The target is a Rap1a/Tai family immunity protein from Bradyrhizobium.

Target sequence: MLAHWGPAHAWNSASNLSGYCSTLIEELDKGVAPLSYRSVVCVTYFQGVGDALTKQAGANPASRCMADRYLNLDDLRHPRIFQEYLAKHPGRLDDVASDVIRDALEEACRQ

Starting antibody Fv, numbered sequentially along each chain: VH: QVQLQESGPGLVKPSETLSLTCTVSGYSISHLIFWNWIRQPFGKGLEWMGYIVYRDLTIFNPSLKNRVTISRDTSKNQFSLKLSSVTAADTAVYYCARSEPPIGFDYWGQGTTVTVSS VL: DIQMTQSPSSLSASVGDRVTITCRASQDILSDLNWYQQKPGKAPKLLIYYASSLYSGVPSRFSGSGSGTDYTFTISSLQPEDIATYFCQQDFSNPLTFGGGTKLEIK

A model of the two together, with the target as the first chain:
């Protein structure tokens, strides 16, 4: 997992990732192909976080739920869960994106 | 400190395949870093050729008409370019470069000149 | 493909002058715009990213501004070492594209 120790910067903040992922969601909803550069950024970020969570997943059902949601990017569930969480928590926009994603998936997996 | 260096033959015959390798030192490849190939014909502008990123996702410039392949070998910290069916129009300086969004190309190799000549 | 139209193509100015170079994208690129300096025989060097962010180690006389389709690069007080060709580049959409360049010379 790359640097989650510093203050959030434009390149790793939840706000910055949300911008990239809005482009991805819009393009997939409209059937646009090939994906734009911004969409590739969103996809690769979620793939990296999902792989890290998969490595950390144990027998705990909540951890497996979170890892499974990352591995299924084709249905836009992961980016949509992230965007919905941020809409409910606008104070998190300057936080590190990977921390916000983890919290968003934990919330979704409790439902 | 990150350093990139291109290597490969400086002369390639028409119709053959141009093959270059970029060796990365001073930094491990991570999932958000894009590894790019960019070329510049003498006295002309810069043309992005393609990148490789996490899980070997590759995107190529359609202007190159599917002649481009980019691959990587993470055990050697290298990524490579192949350009098939070259002509004199492919004569250029070839650069490897890295980017990490939203930062642009912040590290470049020194560039290597490839001449396509019979 | 997003076309980047850069102007002027060449520019002559005196030491101490304020220099302005413009770049227009063929569509909105949401400030995903970078500026590079290239000296003869050298690789390009990143100066500005995300339209207005100064890259680490770059002198503060360099700046960028703009949004949407119209972007501006400025050297506040031209120095002799600023002789170079300057390029804009967008990283909003694939393929990534560069402007045609502006060759800057000192009078």
């Amino acid at each position: 997992m790359l640097a989650h120790w510093g203050p959030a910067h434009a390149w790793n903040s939840a706000s910055n990732l949300s911008g990239y992922c809005s482009t991805l969601i819009e393009e997939l909803d409209k059937g646009v192909a090939p994906l734009s550069y911004r969409s590739v950024v969103c996809v690769t970020y979620f793939q990296g976080v999902g792989d890290a969570l998969t490595k950390q997943a144990g027998a705990n059902p909540a951890s497996r739920c979170m890892a499974d949601r990352y591995l299924n990017l084709d249905d836009l569930r992961h980016p949509r869960i992230f965007q919905e969480y941020l809409a409910k928590h606008p104070g998190r926009l300057d936080d590190v994106a990977s921390d916000v994603i983890r919290d968003a998936l934990e919330e979704a997996c409790r439902q | 400190q990150v350093q990139l260096q291109e290597s490969g033959p400086g002369l390639v015959k028409p119709s053959e395949t141009l093959s270059l390798t970029c060796t990365v030192s001073g930094y491990s490849i991570s999932h958000l870093i894009f590894w790019n190939w960019i070329r510049q014909p003498f006295g002309k502008g810069l043309e992005w050729m393609g990148y490789i990123v996490y899980r070997d996702l590759t995107i190529f410039n359609p202007s190159l008409k599917n002649r481009v392949t980019i691959s990587r070998d993470t055990s050697k910290n290298q990524f490579s370019l192949k350009l098939s069916s070259v002509t004199a129009a492919d004569t250029a300086v070839y650069y490897c470069a890295r980017s990490e969004p939203p930062i642009g190309f912040d590290y470049w190799g020194q560039g290597t000149t490839v001449t396509v000549s019979s | 493909d997003i076309q980047m139209t850069q102007s002027p193509s060449s520019l002559s100015a005196s030491v101490g002058d304020r220099v302005t170079i413009t770049c227009r994208a063929s569509q909105d690129i949401l400030s995903d715009l970078n500026w590079y300096q290239q000296k003869p025989g050298k690789a390009p060097k990143l100066l500005i990213y995300y339209a207005s962010s100064l890259y680490s180690g770059v002198p503060s006389r360099f700046s960028g501004s703009g949004s949407g389709t119209d972007y501006t690069f400025t050297i506040s007080s031209l120095q002799p070492e600023d002789i170079a060709t300057y390029f804009c580049q967008q990283d909003f959409s694939n393929p990534l594209t560069f402007g045609g360049g502006t060759k800057l010379e000192i009078k």

All structures and binding effects here are computational predictions, not experimental measurements.

The first candidate combines H:Y54Q and L:L96I (H: and L: mark the antibody's heavy and light chains; target residues have no prefix), and it is predicted to impair binding. In CDR-H2, H:Y54 lies against helical residues Q47, G48 and D51 and hydrogen bonds to D51. Glutamine trades all this for contact with T44, including a backbone hydrogen bond. Since L:I96 still meets Y37 as leucine did, the missing tyrosine is the likelier cause. The starting design remains the parent sequence.

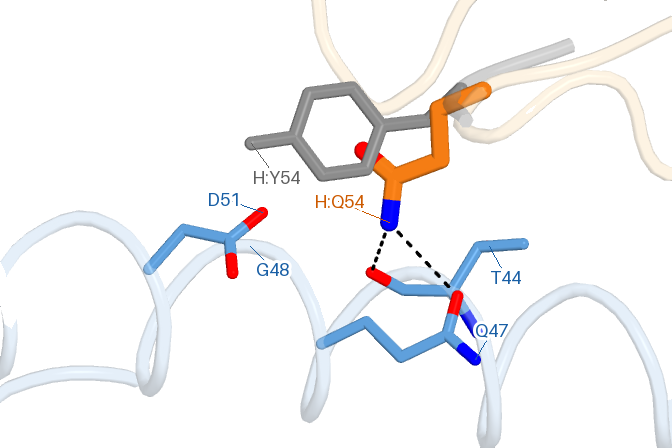
H:Y54Q beside T44, Q47, G48 and D51, with the old side chain in gray, the new one in orange and target residues in blue. Throughout, dashed lines are the polar contacts of just the one model drawn; the discussion ignores those that don't recur across predictions.

Next come H:H31F and L:F92Y, which give a predicted gain. In CDR-H1, histidine reaches only G48, whereas phenylalanine also covers T44 and Y45. Glycine leaves a helix surface open, which may suit a broad, nonpolar ring. In CDR-L3, L:Y92 keeps the side-chain contact and backbone hydrogen bond with R38 and adds a backbone bond to Y37. H:V53 loses touch with T44. Either mutation could be responsible, and both enter the parent sequence.

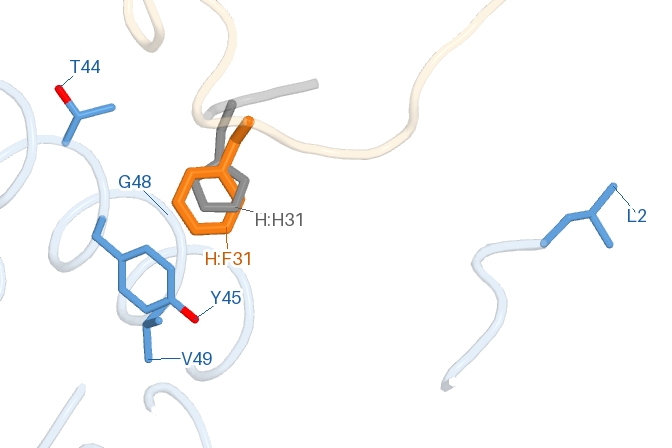
H:H31F with target residues T44, Y45, G48 and V49.

With H:F31L and H:R55H, predicted affinity is lower. Leucine touches only G48, giving up the ring's reach to T44 and Y45. H:H55 stays against Q47, but a hydrogen bond to D51 replaces arginine's salt bridge, as suits a shorter, mostly uncharged side chain. Both changes plausibly cost something, and neither is kept.

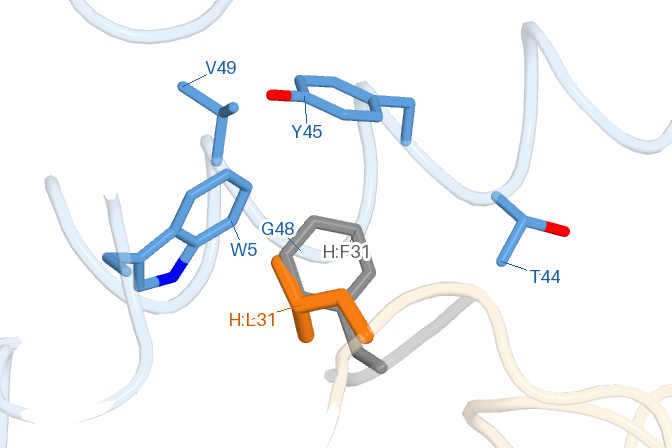
H:F31L with target residues T44, Y45, G48 and V49.

Pairing H:Y51H with L:Y92M brings a large predicted loss. The smaller ring at H:51 in CDR-H2 still contacts Y37, and methionine still lies along R38, but the backbone hydrogen bonds from L:92 to Y37 and R38 disappear. A side chain cannot supply those bonds itself, so the aromatic ring may help hold the loop where they can form. The parent sequence stands.

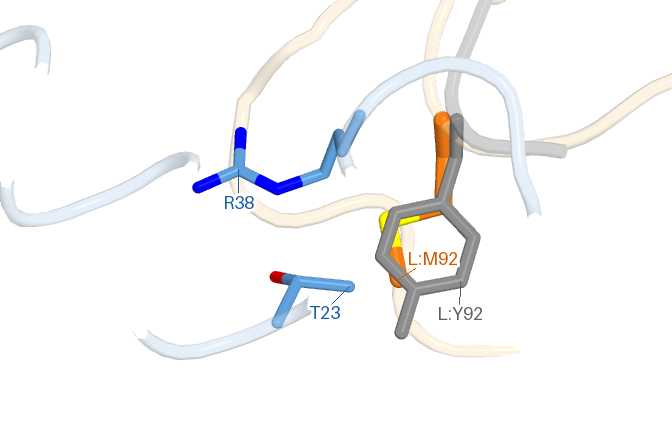
L:Y92M with target residues T23 and R38.

At the same positions, H:Y51V and L:Y92D are predicted to be deleterious. Valine only grazes Y37. Aspartate might seem a natural partner for R38, yet it hardly reaches it and loses the backbone bonds, while L:N94 lets go of L35 and Y37. New contacts from H:L57 and H:I59 to V40, and a hydrogen bond from H:S99 to Y37, apparently fail to compensate. The candidate is dropped.

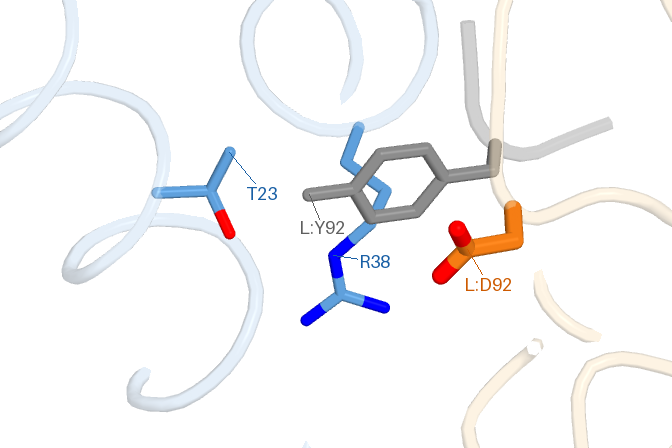
L:Y92D with target residues T23 and R38.

The combination of H:F31Y and L:D91E is expected to reduce affinity. Tyrosine keeps Y45 and G48 but exchanges T44 for V49. In CDR-L3, the longer glutamate adds a hydrogen bond to Y37, while neighboring L:Y92 loses its backbone bond to that residue. Even conservative mutations may nudge a close fit out of place, and these are set aside.

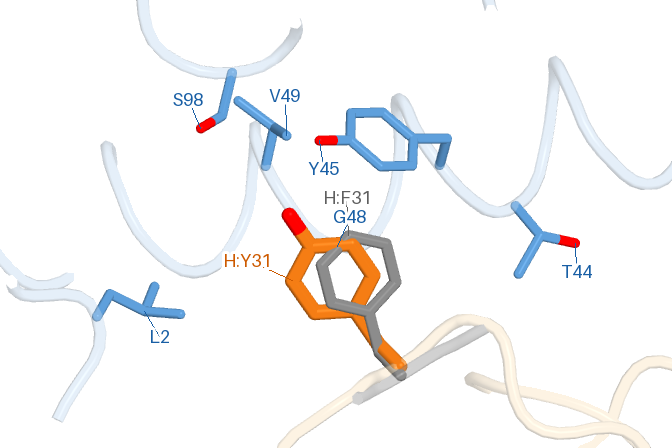
H:F31Y with target residues T44, Y45, G48 and V49.

For H:L57M with H:P101V, the result is a predicted loss. Methionine in CDR-H2 settles against V40, which leucine only brushed, and H:Y51 also gains V40. Valine in CDR-H3 retains proline's contacts with Y37 and V41 and adds Y20. These extra contacts do not explain the outcome, though proline's rigidity may matter to the loop. The parent sequence is unchanged.

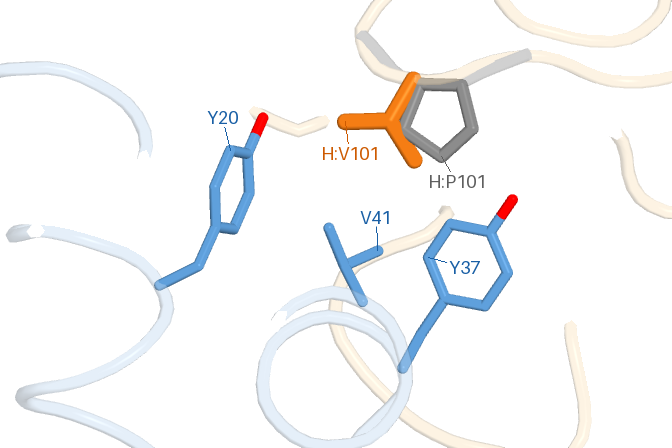
H:P101V with target residues Y20, Y37 and V41.

Introducing H:L57Q and L:S93D is predicted to improve binding. Where leucine sat loosely near V40 and T44, glutamine hydrogen bonds to Q47, a sensible pairing of two amides. In CDR-L3, serine only skimmed S36 and Y37, but aspartate rests against S36 in a target loop. H:P101 also picks up Y20. Polar side chains appear to suit these marginal positions, although their contributions cannot be separated. Both are carried forward.

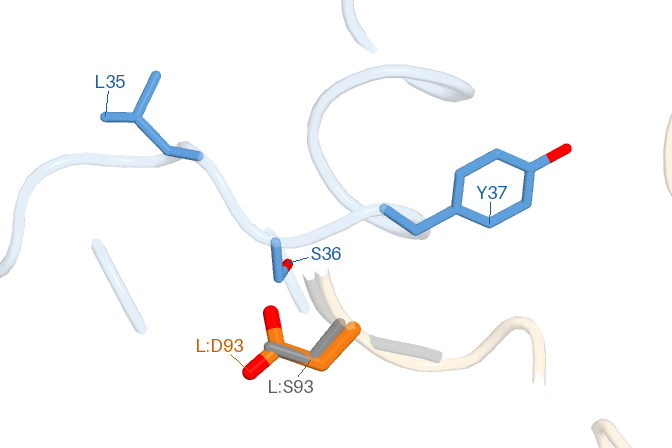
L:S93D with target residues L35, S36 and Y37.

Two CDR-L3 mutations, L:D91H and L:N94H, are expected to enhance affinity. Both histidines contact Y37, as their predecessors did, and L:H94 preserves the hydrogen bond to the L35 backbone. Their rings may fit against the tyrosine better while remaining polar. Farther away, H:S30 meets W11 in a target loop, H:E100 hydrogen bonds to W11 and L:Y50 hydrogen bonds to R38, while H:P101 leaves Y37. The benefit could therefore involve a shift across the interface. This candidate becomes the parent sequence.

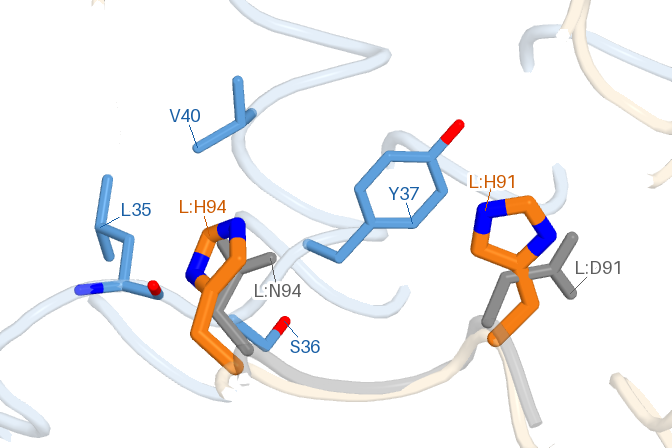
L:N94H and L:D91H with target residues L35, S36, Y37 and V40.

Predicted affinity falls with H:S30Y and H:R55F. Tyrosine in CDR-H1 touches W11, as serine already does. H:R55 forms salt bridges to both D51 and the loop residue D74 in the parent sequence, and phenylalanine can replace neither, though it lies against Q47 and D51. Adjacent H:Y54 also loses its close fit over Q47, G48 and D51. This acidic patch seems to prefer a positive charge, and the mutations go no further.

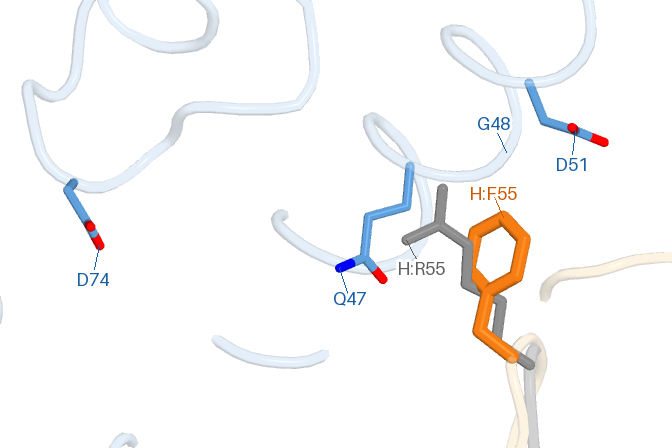
H:R55F with target residues Q47, G48, D51 and D74.

The candidate carrying L:D93I and L:L96Q is predicted to impair binding. Isoleucine maintains the S36 contact, but glutamine largely withdraws from Y37, where leucine offered a nonpolar surface. The backbone bond from L:Y92 to Y37 and the contact from H:P101 to Y20 also go. A looser hold around Y37 is a reasonable explanation, and the parent sequence stays.

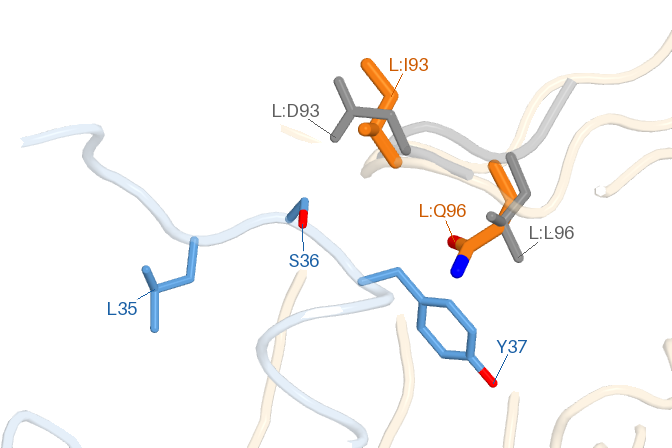
L:D93I and L:L96Q with target residues L35, S36 and Y37.

Together, H:Y54W and H:R55F produce a large predicted loss. Despite its size, tryptophan finds no stable contact, abandoning tyrosine's place on the helix and its D51 hydrogen bond. Phenylalanine covers Q47, G48 and D51 but again forfeits the salt bridges. H:Q57 loses its bond to Q47, and H:S30 and H:E100 release W11. Aromatic bulk seems a poor substitute for these polar interactions, so neither mutation is adopted.

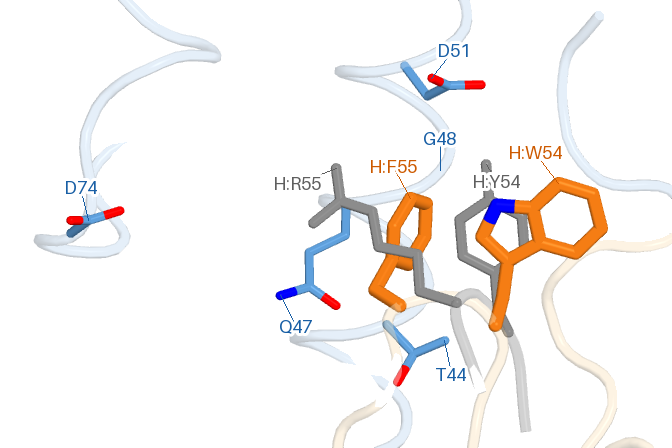
H:R55F and H:Y54W with target residues T44, Q47, G48, D51 and D74.

Predicted affinity is much lower with L:Y92L and L:H94I. Like methionine earlier, leucine touches R38 without sustaining the backbone bonds to Y37 and R38. Isoleucine loses the L35 hydrogen bond and most contact with Y37. In CDR-L1, L:L30 parts from R38 and L:D32 loses its salt bridge to it, suggesting that the disruption spreads beyond CDR-L3. The parent sequence is retained.

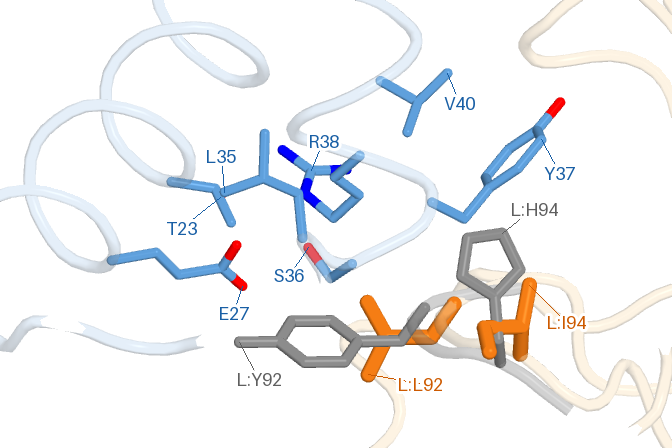
L:Y92L and L:H94I with target residues L35, S36, Y37 and R38.

The mutations H:F34L and H:Y51W are predicted to be strongly deleterious, though the modelled complex is too uncertain to assign new contacts. In the parent sequence, H:F34 of CDR-H1 covers Y37, V40 and V41, and H:Y51 also leans on Y37. Shrinking one side chain while enlarging the other might spoil this hydrophobic fit, but that remains conjecture. The pair is discarded.

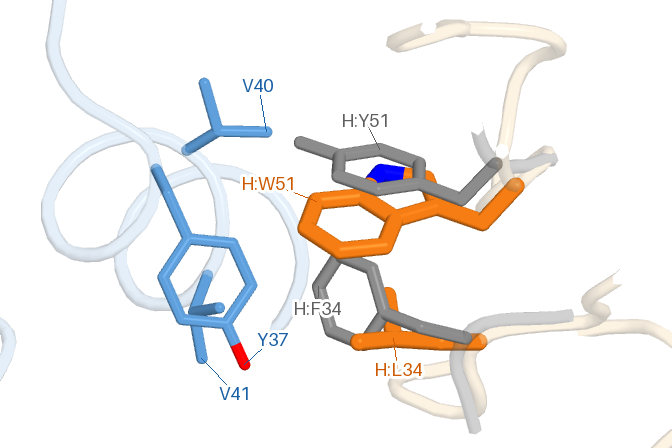
H:F34L and H:Y51W with target residues Y37, V40 and V41.

Changing CDR-H2 with H:Y54D and H:R55M is expected to reduce affinity. Aspartate makes no lasting contact and may be repelled by D51, which tyrosine engaged. Methionine has much of arginine's length but no charge, and it merely brushes Q47 and D51, leaving no salt bridges. H:S30 and H:E100 again lose W11. Neither mutation is retained.

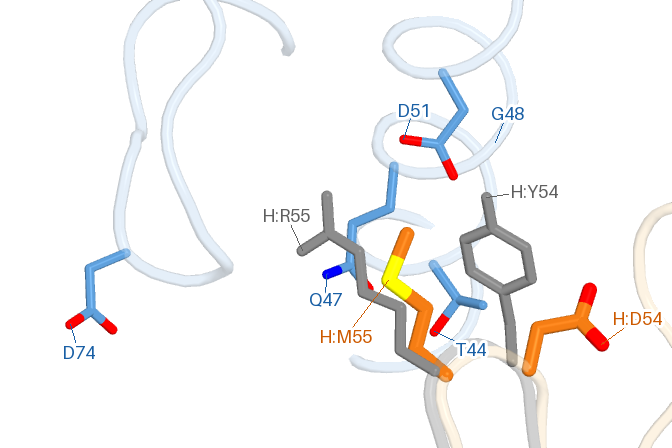
H:Y54D and H:R55M with target residues T44, Q47, G48, D51 and D74.

The best design overall carries H:H31F, H:L57Q, L:D91H, L:F92Y, L:S93D and L:N94H. Its predicted binding is far better than that of the starting design, and its interface is modelled with confidence.

Final sequence: VH: QVQLQESGPGLVKPSETLSLTCTVSGYSISFLIFWNWIRQPFGKGLEWMGYIVYRDQTIFNPSLKNRVTISRDTSKNQFSLKLSSVTAADTAVYYCARSEPPIGFDYWGQGTTVTVSS VL: DIQMTQSPSSLSASVGDRVTITCRASQDILSDLNWYQQKPGKAPKLLIYYASSLYSGVPSRFSGSGSGTDYTFTISSLQPEDIATYFCQQHYDHPLTFGGGTKLEIK

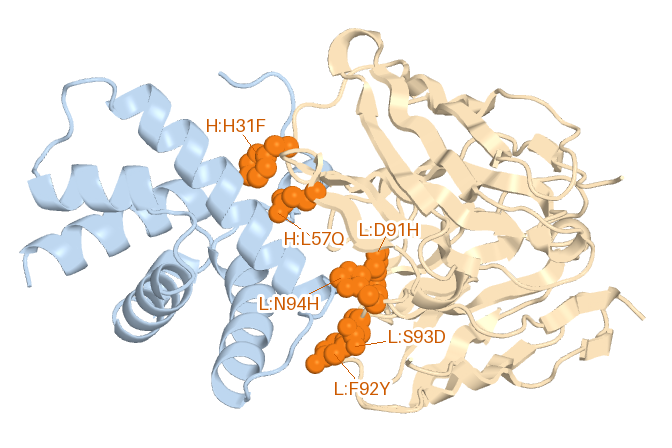
The final complex, with the target in pale blue, the binder in pale orange and side chains that differ from the start as orange spheres.

Because the mutations come in pairs, preferences at single positions are inferences. Around Y37, the predictions favor rings and nonpolar side chains: H:F34, which also covers V40 and V41, along with H:Y51, L:H91, L:H94 and L:L96. They favor tyrosine at L:92, where the backbone bonds to Y37 and R38, and aspartate at L:93 beside S36. L:D32 and L:Y50 give R38 a negative charge and a hydrogen-bonding partner.

Farther along the helix, the predictions favor phenylalanine at H:31 over Y45 and G48, tyrosine at H:54 for both surface contact and a bond to D51, arginine at H:55 for D51 and D74, and glutamine at H:57 for Q47. H:S30, H:E100 and H:P102 gather around W11, while H:P101 meets Y20 and V41.

The changes to avoid, on these predictions, are removing the positive charge at H:55, replacing the tyrosines at H:51 and H:54, and putting a nonaromatic residue at L:92. Added bulk or extra nonpolar contact is not enough by itself: the favored designs combine well-fitted rings with intact salt bridges and backbone hydrogen bonds.